Questions at the Surface of a Bacterial Methyltransferase

The surface we are looking at is a mixed one. Greasy and slender residues sit in the loops at its middle, and charged residues of both signs stand around them. It belongs to a bacterial class I SAM-dependent methyltransferase, and the binder laid over it is a nanobody, a single small antibody domain. Every structure and every outcome here comes from a model's prediction; nobody has measured binding in the laboratory.

Target sequence: MMAEEAALNFADFYDAELTLHNAHFRVAAAIGPFDCVLDIGCGAGQTTRDAARAAETGRAHGIDLSATMLEIARRRSAEEGLLNATFEVADAQYHVFGDAEFDLCISRFGVMFFADPAAAFANIAKAIRPGGRFIFMVWQGRDHNKWATAIHEALDLDSTGPAAASKAFSLSEPSVTSGLLETAGFTAIEFREIKEPVFYGPDPETALATILTFENVKNALERPATTAEIRARLLDMLEAHQTPHGIQFDSRAWLITGRRYGDSPLRVR
Starting binder: QVQLVESGGGLVQPGRSLRLSCAASGYIDSLYHWAWYRQAPGKQRELVASIRSDGDGRYADSVKGRFTISRDNGKNTVYLQMNSLKPEDTAVYYCNVGSPAYWGQGTQVTVSS

Folding the sequences together gives this model.
């Protein structure tokens, strides 16, 4: 019961947090009615459902590590009547996809956490048909993302410590990401900057409740002698970011597109 | 605000060919797909063919091998070459672009002996 309630809160949080980013993501994905779409790190399935709606005679398949989030994704897809949306617990690094099974692959902030990114991107490339697309969004550097720096400062963490090396920002440098994609067999690689705020909640207390579930915050609060002080600093920080539209932070992301190297698109299917 | 205009419909005998055109009167993002749908009297609208930004064409099973979709980005136009027409192909054919969708008003195709 509490685990399901927490997962529902996360699902609602991410949908709201990334509303503006998702608008850009949907346009760039440009999913057509026959498309067969793989969605990596799909969470509660917002992007998978968007893809399934667009691919009216195709399908969308979402994968994620969280069985709890995927149960929400299945339920929300069923409530909407999306019979062509499916979900599976899987790690894209290790999962055995059918060769060239998908016309394109999408991932909204879902490819930054692989243990071996080179192996993961190679596996993803094999799943995409020749000439098919890979469209994904990742964060730019931590210093460009106020939601990260504000939390880090409130936790009083060393900017050069383990939190600074967070995997959330591991694909922030275009040359690193381009290298991984090229090695995996992608071409026509393009980066587009996304400058949209993230939404953390309608008020400081709601935003605080969400932030307290983050791994780095939970780790900082394992020190009981400082828990009240850290909580107070987080609340003060959130109050400083309150706007008429709620708690918002500047963010910077990359919207990245690439094509799996392969045959000319002139062939009829 | 984009308007799509279909043309090329008409009355033809079974086994003959027609070429439909659809031209857009405004900007269409090159990433958007173009599609042809059709609706026969008393039936639901059905997807016939779609073409993606990379030129990859896809087809409903009922028209595979007979119909070919193509696009000319320079003319902001999509085409549907319809060969070996059958009476079952009789319908109003509609052009569609993108999501959210832009729709044409349709062009009638009638296949009758």
């Amino acid at each position: 019961m509490m685990a399901e309630e927490a997962a529902l809160n996360f699902a609602d949080f991410y949908d709201a947090e990334l509303t503006l980013h998702n608008a850009h993501f949907r346009v760039a994905a440009a999913i057509g009615p026959f498309d067969c779409v793989l969605d990596i790190g799909c969470g509660a399935g917002q992007t998978t459902r968007d893809a399934a709606r667009a691919a009216e005679t195709g399908r969308a398949h979402g994968i994620d590590l969280s069985a709890t989030m995927l149960e929400i994704a299945r339920r929300r897809s069923a409530e909407e009547g999306l019979l062509n949306a499916t979900f599976e617990v899987a790690d894209a690094q290790y999962h055995v996809f059918g060769d060239a099974e998908f016309d394109l692959c999408i991932s909204r902030f879902g490819v930054m956490f692989f243990a071996d990114p080179a192996a993961a991107f190679a596996n993803i490339a094999k799943a995409i048909r020749p000439g098919g697309r890979f469209i994904f969004m990742v964060w730019q550097g931590r210093d460009h993302n106020k939601w990260a720096t504000a939390i880090h400062e409130a936790l009083d963490l060393d900017s050069t410590g383990p939190a600074a090396a967070s995997k959330a920002f591991s694909l922030s440098e275009p040359s690193v990401t381009s290298g991984l994609l090229e090695t995996a067999g992608f071409t026509a690689i393009e980066f587009r900057e996304i400058k949209e705020p993230v939404f953390y909640g309608p008020d400081p207390e709601t935003a605080l409740a969400t932030i307290l579930t983050f791994e780095n915050v939970k780790n900082a609060l394992e020190r009981p002698a400082t828990t009240a002080e850290i909580r107070a600093r987080l609340l003060d920080m959130l109050e400083a970011h309150q706007t008429p539209h709620g708690i918002q932070f500047d963010s910077r992301a990359w919207l990245i597109t690439g094509r799996r190297y392969g045959d000319s698109p002139l062939r009829v299917r | 605000q984009v308007q799509l205009v279909e043309s090329g419909g008409g009355l033809v005998q079974p086994g003959r060919s027609l070429r439909l055109s659809c031209a857009a009167s405004g900007y269409i993002d090159s990433l958007y797909h173009w599609a042809w749908y059709r609706q026969a009297p008393g039936k639901q609208r059905e997807l016939v063919a779609s073409i993606r930004s990379d030129g990859d064409g896809r087809y409903a099973d009922s028209v595979k091998g007979r119909f070919t979709i193509s696009r000319d980005n320079g003319k902001n136009t999509v085409y549907l070459q319809m060969n070996s027409l059958k009476p079952e192909d009789t319908a109003v054919y509609y052009c569609n672009v993108g999501s959210p969708a832009y729709w044409g008003q349709g062009t009638q195709v009638t296949v009758s002996s």

Residues are numbered sequentially along each chain. In the starting model, the binder's H33, L47 and S50 lie against the target's loop at G32, P33 and F34. Around them, the binder's R52 and R58 pair with the target's acids D35 and D103, its D54 and D56 pair with the target's R129, and its Y37 hydrogen-bonds to the target's E56.

Q: We begin with two CDR changes together. The binder's L31 only grazes the target's A30, while its D56 forms a salt bridge with R129, though it also sits near the like-charged D103. Does L31G/D56Y leave binding intact?

A: No, it is predicted to impair binding severely, and the starting design stays the best. The model no longer settles on a reliable placement, so there are no new contacts to read. Tyrosine cannot replace aspartate's charge beside R129, which may matter, but the two mutations are not separated here.

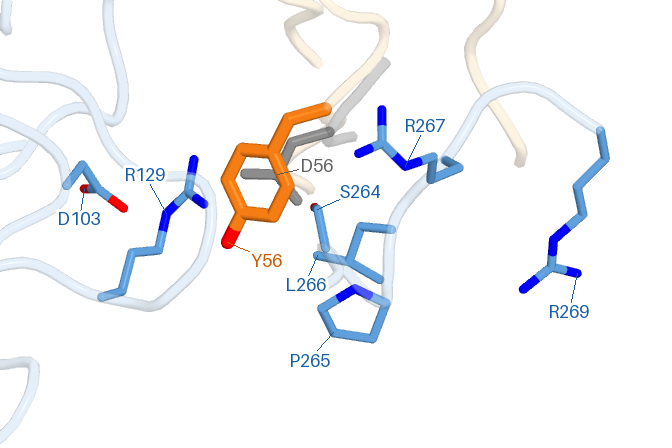
Close-up of D56Y on the binder (old side chain gray, new one orange), with target residues including D103, R129 and L266 in blue. The close-ups each come from a single predicted structure, whose polar contacts are dashed; the discussion ignores those that don't recur across predictions.

Q: Now CDR3, still on the starting design. The binder's S99 has no lasting contact with the target. Tell me what S99Q does to affinity for the target.

A: It leaves it about unchanged, by prediction, and the mutation is not carried forward. Q99 just reaches the target's A54. A longer side chain that finds only a glancing contact would be expected to change little.

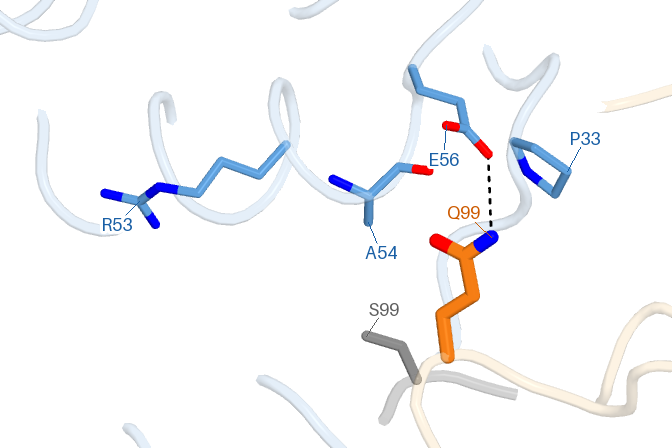
Close-up of S99Q on the binder, with target residues P33, R53, A54 and E56.

Q: Return to CDR1 of the starting design, where L31 grazes A30 and H33 lies against the target's G32 and P33. I'm sorry to bother you, but could you say whether L31G/H33V is a favourable change for binding the target?

A: Yes, favourable: the pair is predicted to bind better, and both mutations are kept. The binder shifts its pose. V33 now rests on A30 and G32, and the binder's R45 gains a salt bridge with the target's E56, although R52 loses its pairing with D103. A small nonpolar valine plausibly suits this slender loop, but the credit belongs to the pair.

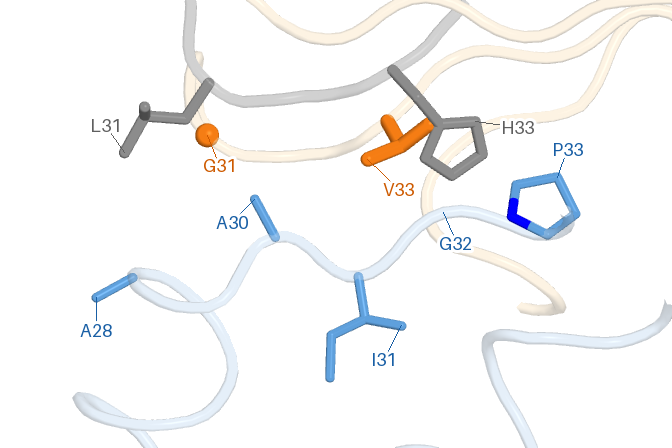
Close-up of L31G and H33V on the binder, with target residues A28, A30, I31, G32 and P33.

Q: The best design so far now carries G31 and V33. Nearby, the binder's D29 makes slight contact with the target's V27. Rate D29N: helps, hurts, or neutral?

A: Neutral; the predicted binding is about the same, so D29 stays. N29 keeps the same slight contact with V27, while V33 loses its contact with A30. D29 has no charged partner in this pose, which may be why giving up its charge costs so little.

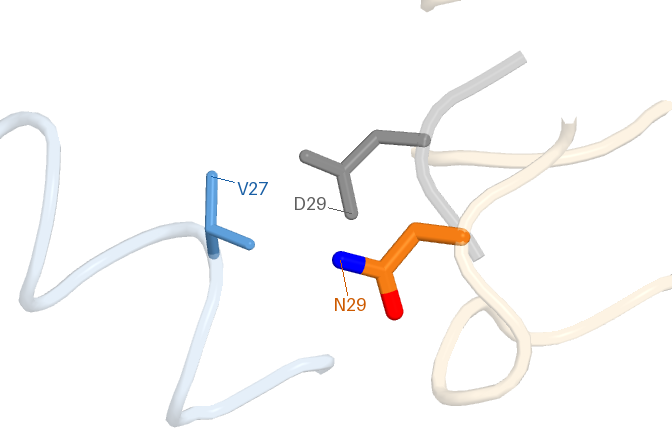
Close-up of D29N on the binder, with the target's V27.

Q: In this new pose, the binder's S99 lightly touches A54. Does S99P leave binding intact?

A: No, it is predicted to impair binding, and serine remains. P99 brushes the target's R26 instead of A54. One slight contact replaces another, so the contacts alone do not explain the loss.

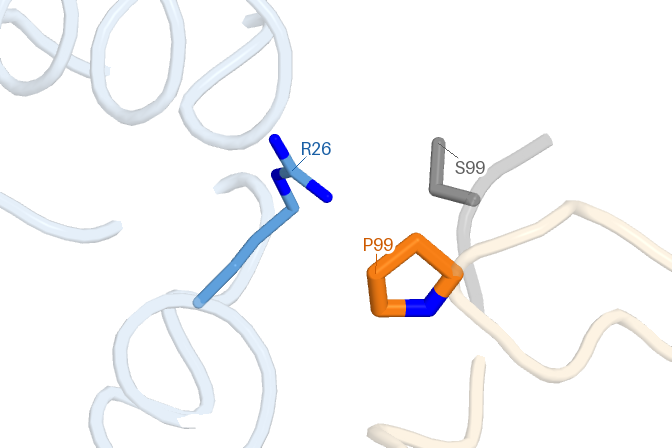
Close-up of S99P, with the old binder laid onto the new pose and the target's R26 shown.

Q: Consider the binder's R58 in CDR2. It lies on the target's F34 and forms salt bridges with both D35 and D103, despite having R129 nearby. Tell me what R58N does to affinity for the target.

A: It lowers it greatly, according to the model, and R58 is retained. No dependable pose remains. Asparagine is shorter and uncharged, so it cannot form the salt bridges with the two acids, which probably accounts for much of the loss.

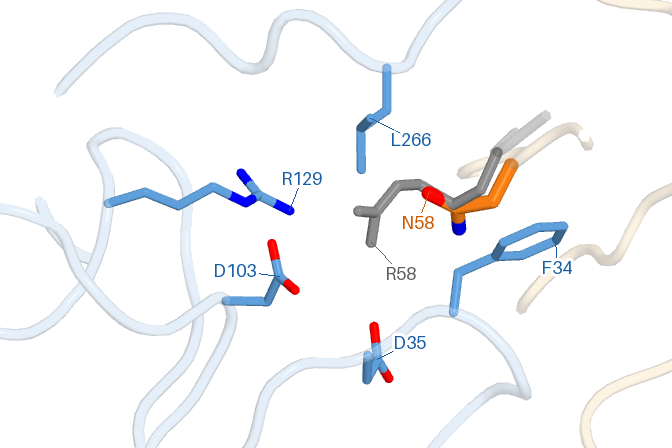
Close-up of R58N on the binder, with target residues F34, D35, D103, R129 and L266.

Q: Glutamine returns at position 99, this time with a partner. In the best design so far, the binder's Y59 has a faint contact with F34, and S99 has one with A54. I'm sorry to trouble you again, but is Y59S/S99Q a favourable change for binding the target?

A: Yes, favourable; the prediction improves, and both mutations join the best design so far. S59 still only grazes F34. Q99 now lies against A54, and its side chain hydrogen-bonds to the backbone of the target's I31. That polar contact is a likely contributor, but Y59S has not been tried alone, so its share is unknown.

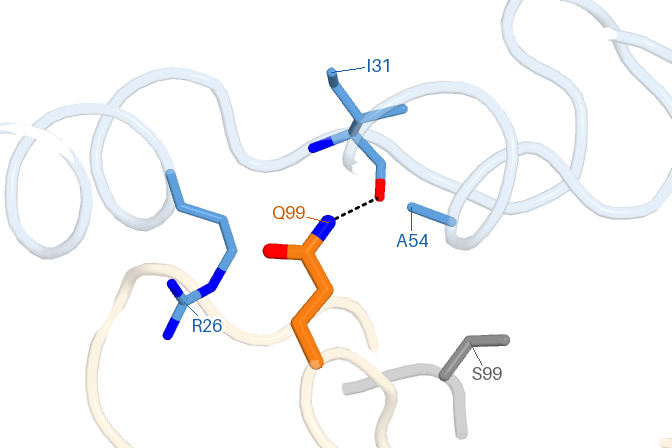
Close-up of S99Q, with the old binder laid onto the new pose and target residues R26, I31 and A54 shown.

Q: The binder's R52 now lies against A30 and R133, with the like charges of R133 and R259 close by, and S59 merely grazes F34. Rate R52Q/S59W: helps, hurts, or neutral?

A: Hurts, and by a large margin in the prediction; neither mutation is kept. Q52 forms a side-chain hydrogen bond to the backbone of A30, and W59 lies against the target's L266. Both gains look reasonable on paper, and even the crowding of like charges is eased, so the contacts do not explain the result or show which mutation is responsible.

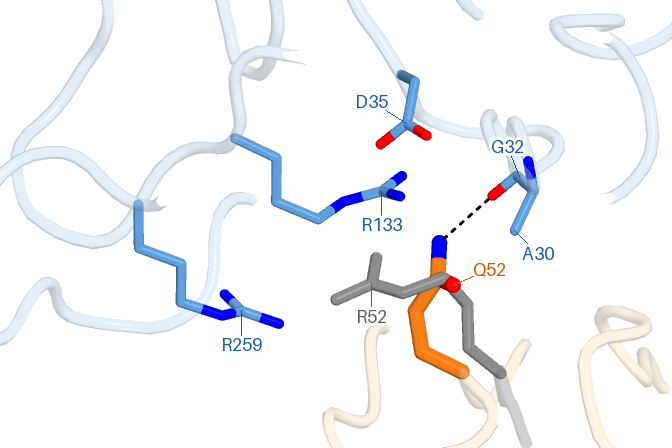
Close-up of R52Q on the binder, with target residues A30, G32, D35, R133 and R259.

Q: The binder's S50 sits against P33 and F34, while Q99 holds the backbone of I31 and covers A54. Does S50M/Q99D leave binding intact?

A: No, it is predicted to impair binding badly, and S50 and Q99 stay. M50 touches G32 as well as P33 and F34, and D99 forms a salt bridge with R26, but the contacts of Q99 are gone and R52 no longer rests on A30. Methionine's extra bulk may be hard to fit, though the pair does not say which mutation does the harm.

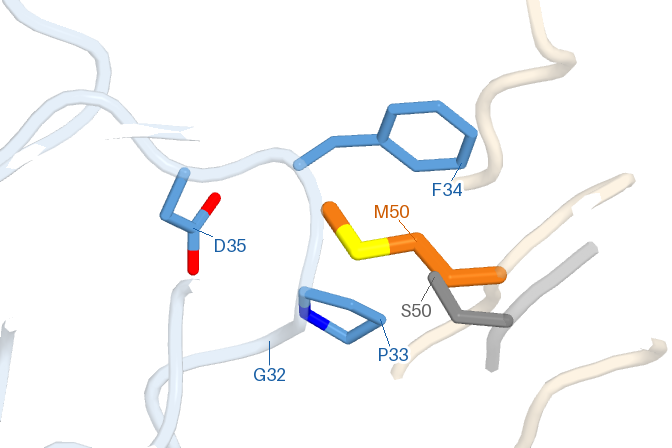
Close-up of S50M on the binder, with target residues G32, P33, F34 and D35.

Q: In the best design so far, the binder's D54 forms a salt bridge with the target's R259. Tell me what D54H does to affinity for the target.

A: It lowers it greatly, by prediction, so D54 remains. H54 makes only slight contact with R259, and Q99 comes away from A54, even as R52 gains a hydrogen bond to the backbone of A30. Losing a negative charge opposite an arginine is the likeliest reason.

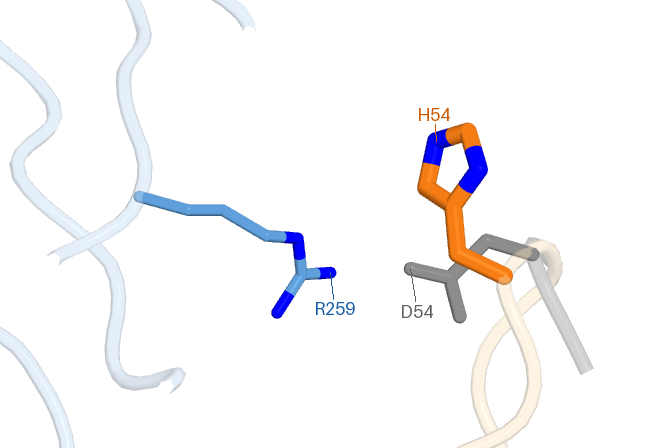
Close-up of D54H on the binder, with the target's R259.

Q: Position 50 comes up again, with S50 against P33 and F34, and so does S59, which only grazes F34. Forgive one more interruption, but would you call S50I/S59M a favourable change for binding the target?

A: No, unfavourable, and strongly so in the prediction; both serines stay. The model finds no trustworthy pose. Two small polar side chains become larger greasy ones, and that added bulk may not fit, but the mutations are not tested apart.

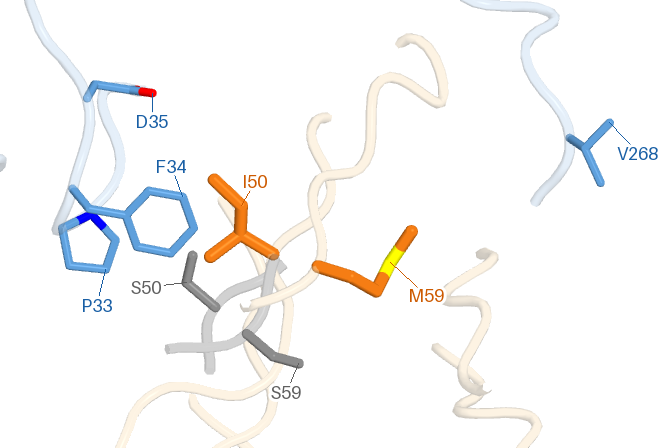
Close-up of S50I and S59M on the binder, with target residues P33, F34, D35 and V268.

Q: The binder's G31 makes light contact with V27 and A30. Rate G31M: helps, hurts, or neutral?

A: Hurts, the model predicts, and glycine is kept. M31 does lie more fully against the target's V27 and A28, while R58 comes near the like-charged R129. More contact does not bring better predicted binding here; the larger side chain may disturb the fit around it.

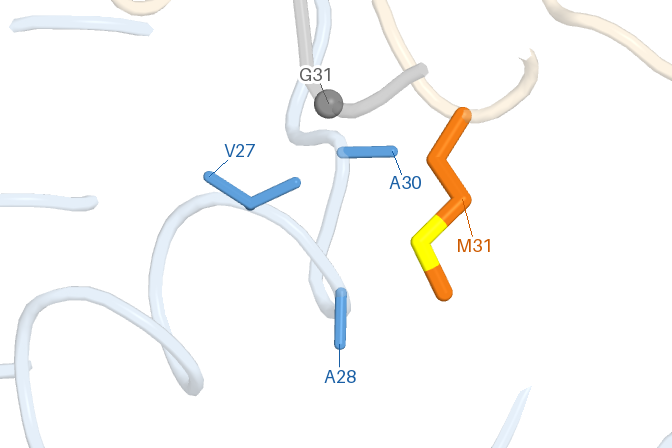
Close-up of G31M on the binder, with target residues V27, A28 and A30.

Q: The binder's V33 rests on A30 and G32. Does V33W leave binding intact?

A: No, it is predicted to impair binding, and V33 stays. W33 covers I31, G32 and P33, but the pose shifts, and both R52's contact with A30 and Q99's contact with A54 are lost. A wide aromatic ring probably takes more room than this spot offers without moving its neighbours.

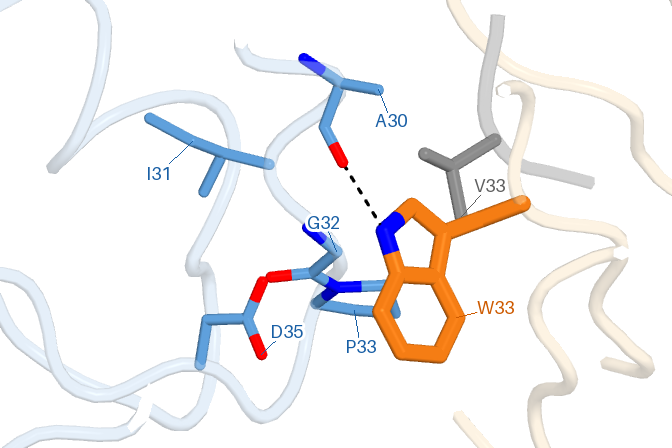
Close-up of V33W on the binder, with target residues A30, I31, G32, P33 and D35.

Q: R58 still lies on F34 and pairs with D35 and D103, now with the target's R267 nearby. Tell me what R58Y does to affinity for the target.

A: It lowers it greatly, the model suggests, and the arginine stays. Again no reliable pose emerges. Tyrosine offers an aromatic ring but no positive charge for the two acids, which fits the earlier result with asparagine.

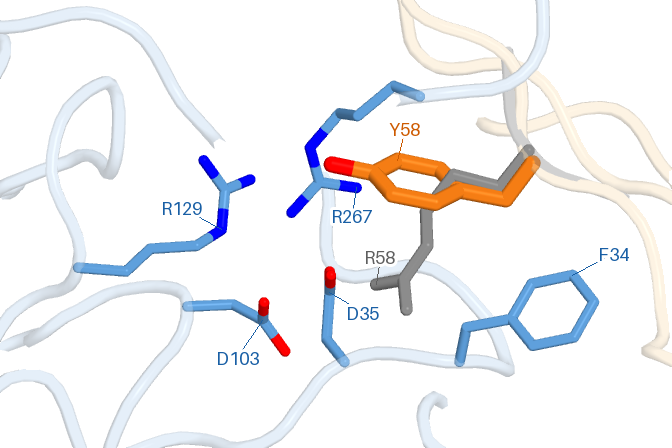
Close-up of R58Y, laid onto the earlier design's pose, with target residues F34, D35, D103, R129 and R267.

Q: The binder's G57, in CDR2, has no lasting contact with the target. I'm sorry to bother you, but could you say whether G57D is a favourable change for binding the target?

A: Yes, favourable; predicted binding improves, and D57 is carried forward. D57 itself still touches nothing. Elsewhere, the binder's D29 gains a salt bridge with R26, and V33 reaches P33. Those gains may help, but the contacts do not show how D57 would bring them about.

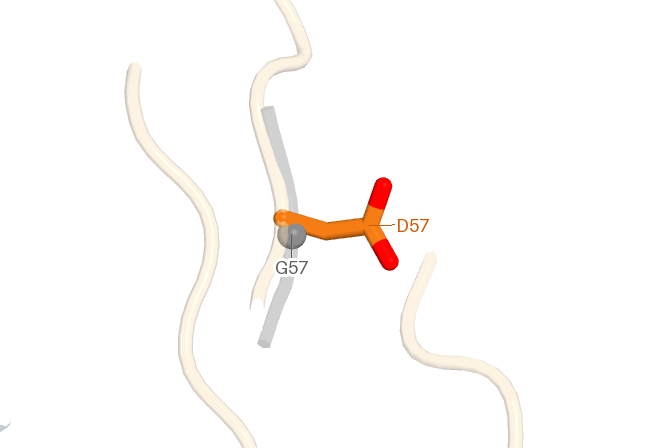
Close-up of G57D on the binder, where no target residue is near enough to be drawn.

The overall best is therefore the design carrying L31G, H33V, G57D, Y59S and S99Q, predicted to bind far better than the starting one.

Final binder: QVQLVESGGGLVQPGRSLRLSCAASGYIDSGYVWAWYRQAPGKQRELVASIRSDGDDRSADSVKGRFTISRDNGKNTVYLQMNSLKPEDTAVYYCNVGQPAYWGQGTQVTVSS

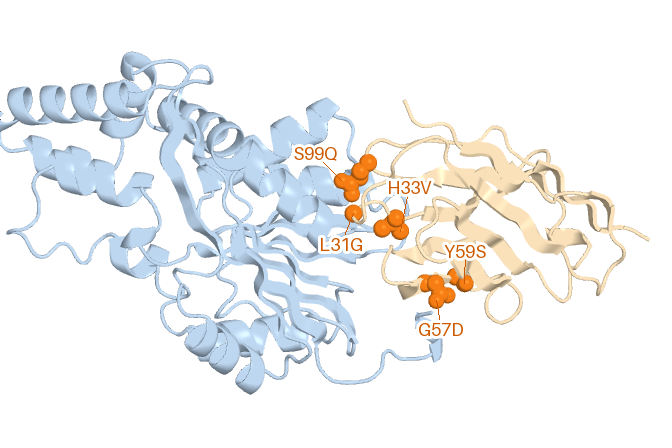
The whole final complex, with the target in pale blue, the binder in pale orange, and the side chains that differ from the start as orange spheres.

What does this target want from a binder? The predictions favor charges placed opposite its own. Position 58 needs arginine for D35 and D103, since both asparagine and tyrosine fail there. Position 54 favors aspartate, facing R259. Arginine at 52 also looks worth keeping, though its replacement was tested only alongside another mutation.

Around the loop from A30 to F34, the predictions favor modest size: valine rather than tryptophan at 33, and glycine rather than methionine at 31. Serine at 50 appears to suit P33 and F34, and larger greasy residues there are best avoided, with the caution that both came in pairs. At 99, glutamine is favored in the later pose, where it reaches I31 and A54, but it made little difference in the starting one; proline is disfavored. The framework residues Y37, R45 and L47 also contact the target, but none was varied, so their importance is untested.

Finally, added contact is not the same as better predicted binding. Larger side chains at 31 and 33 touched plenty and still lost ground, while D57 touches nothing and accompanies a gain.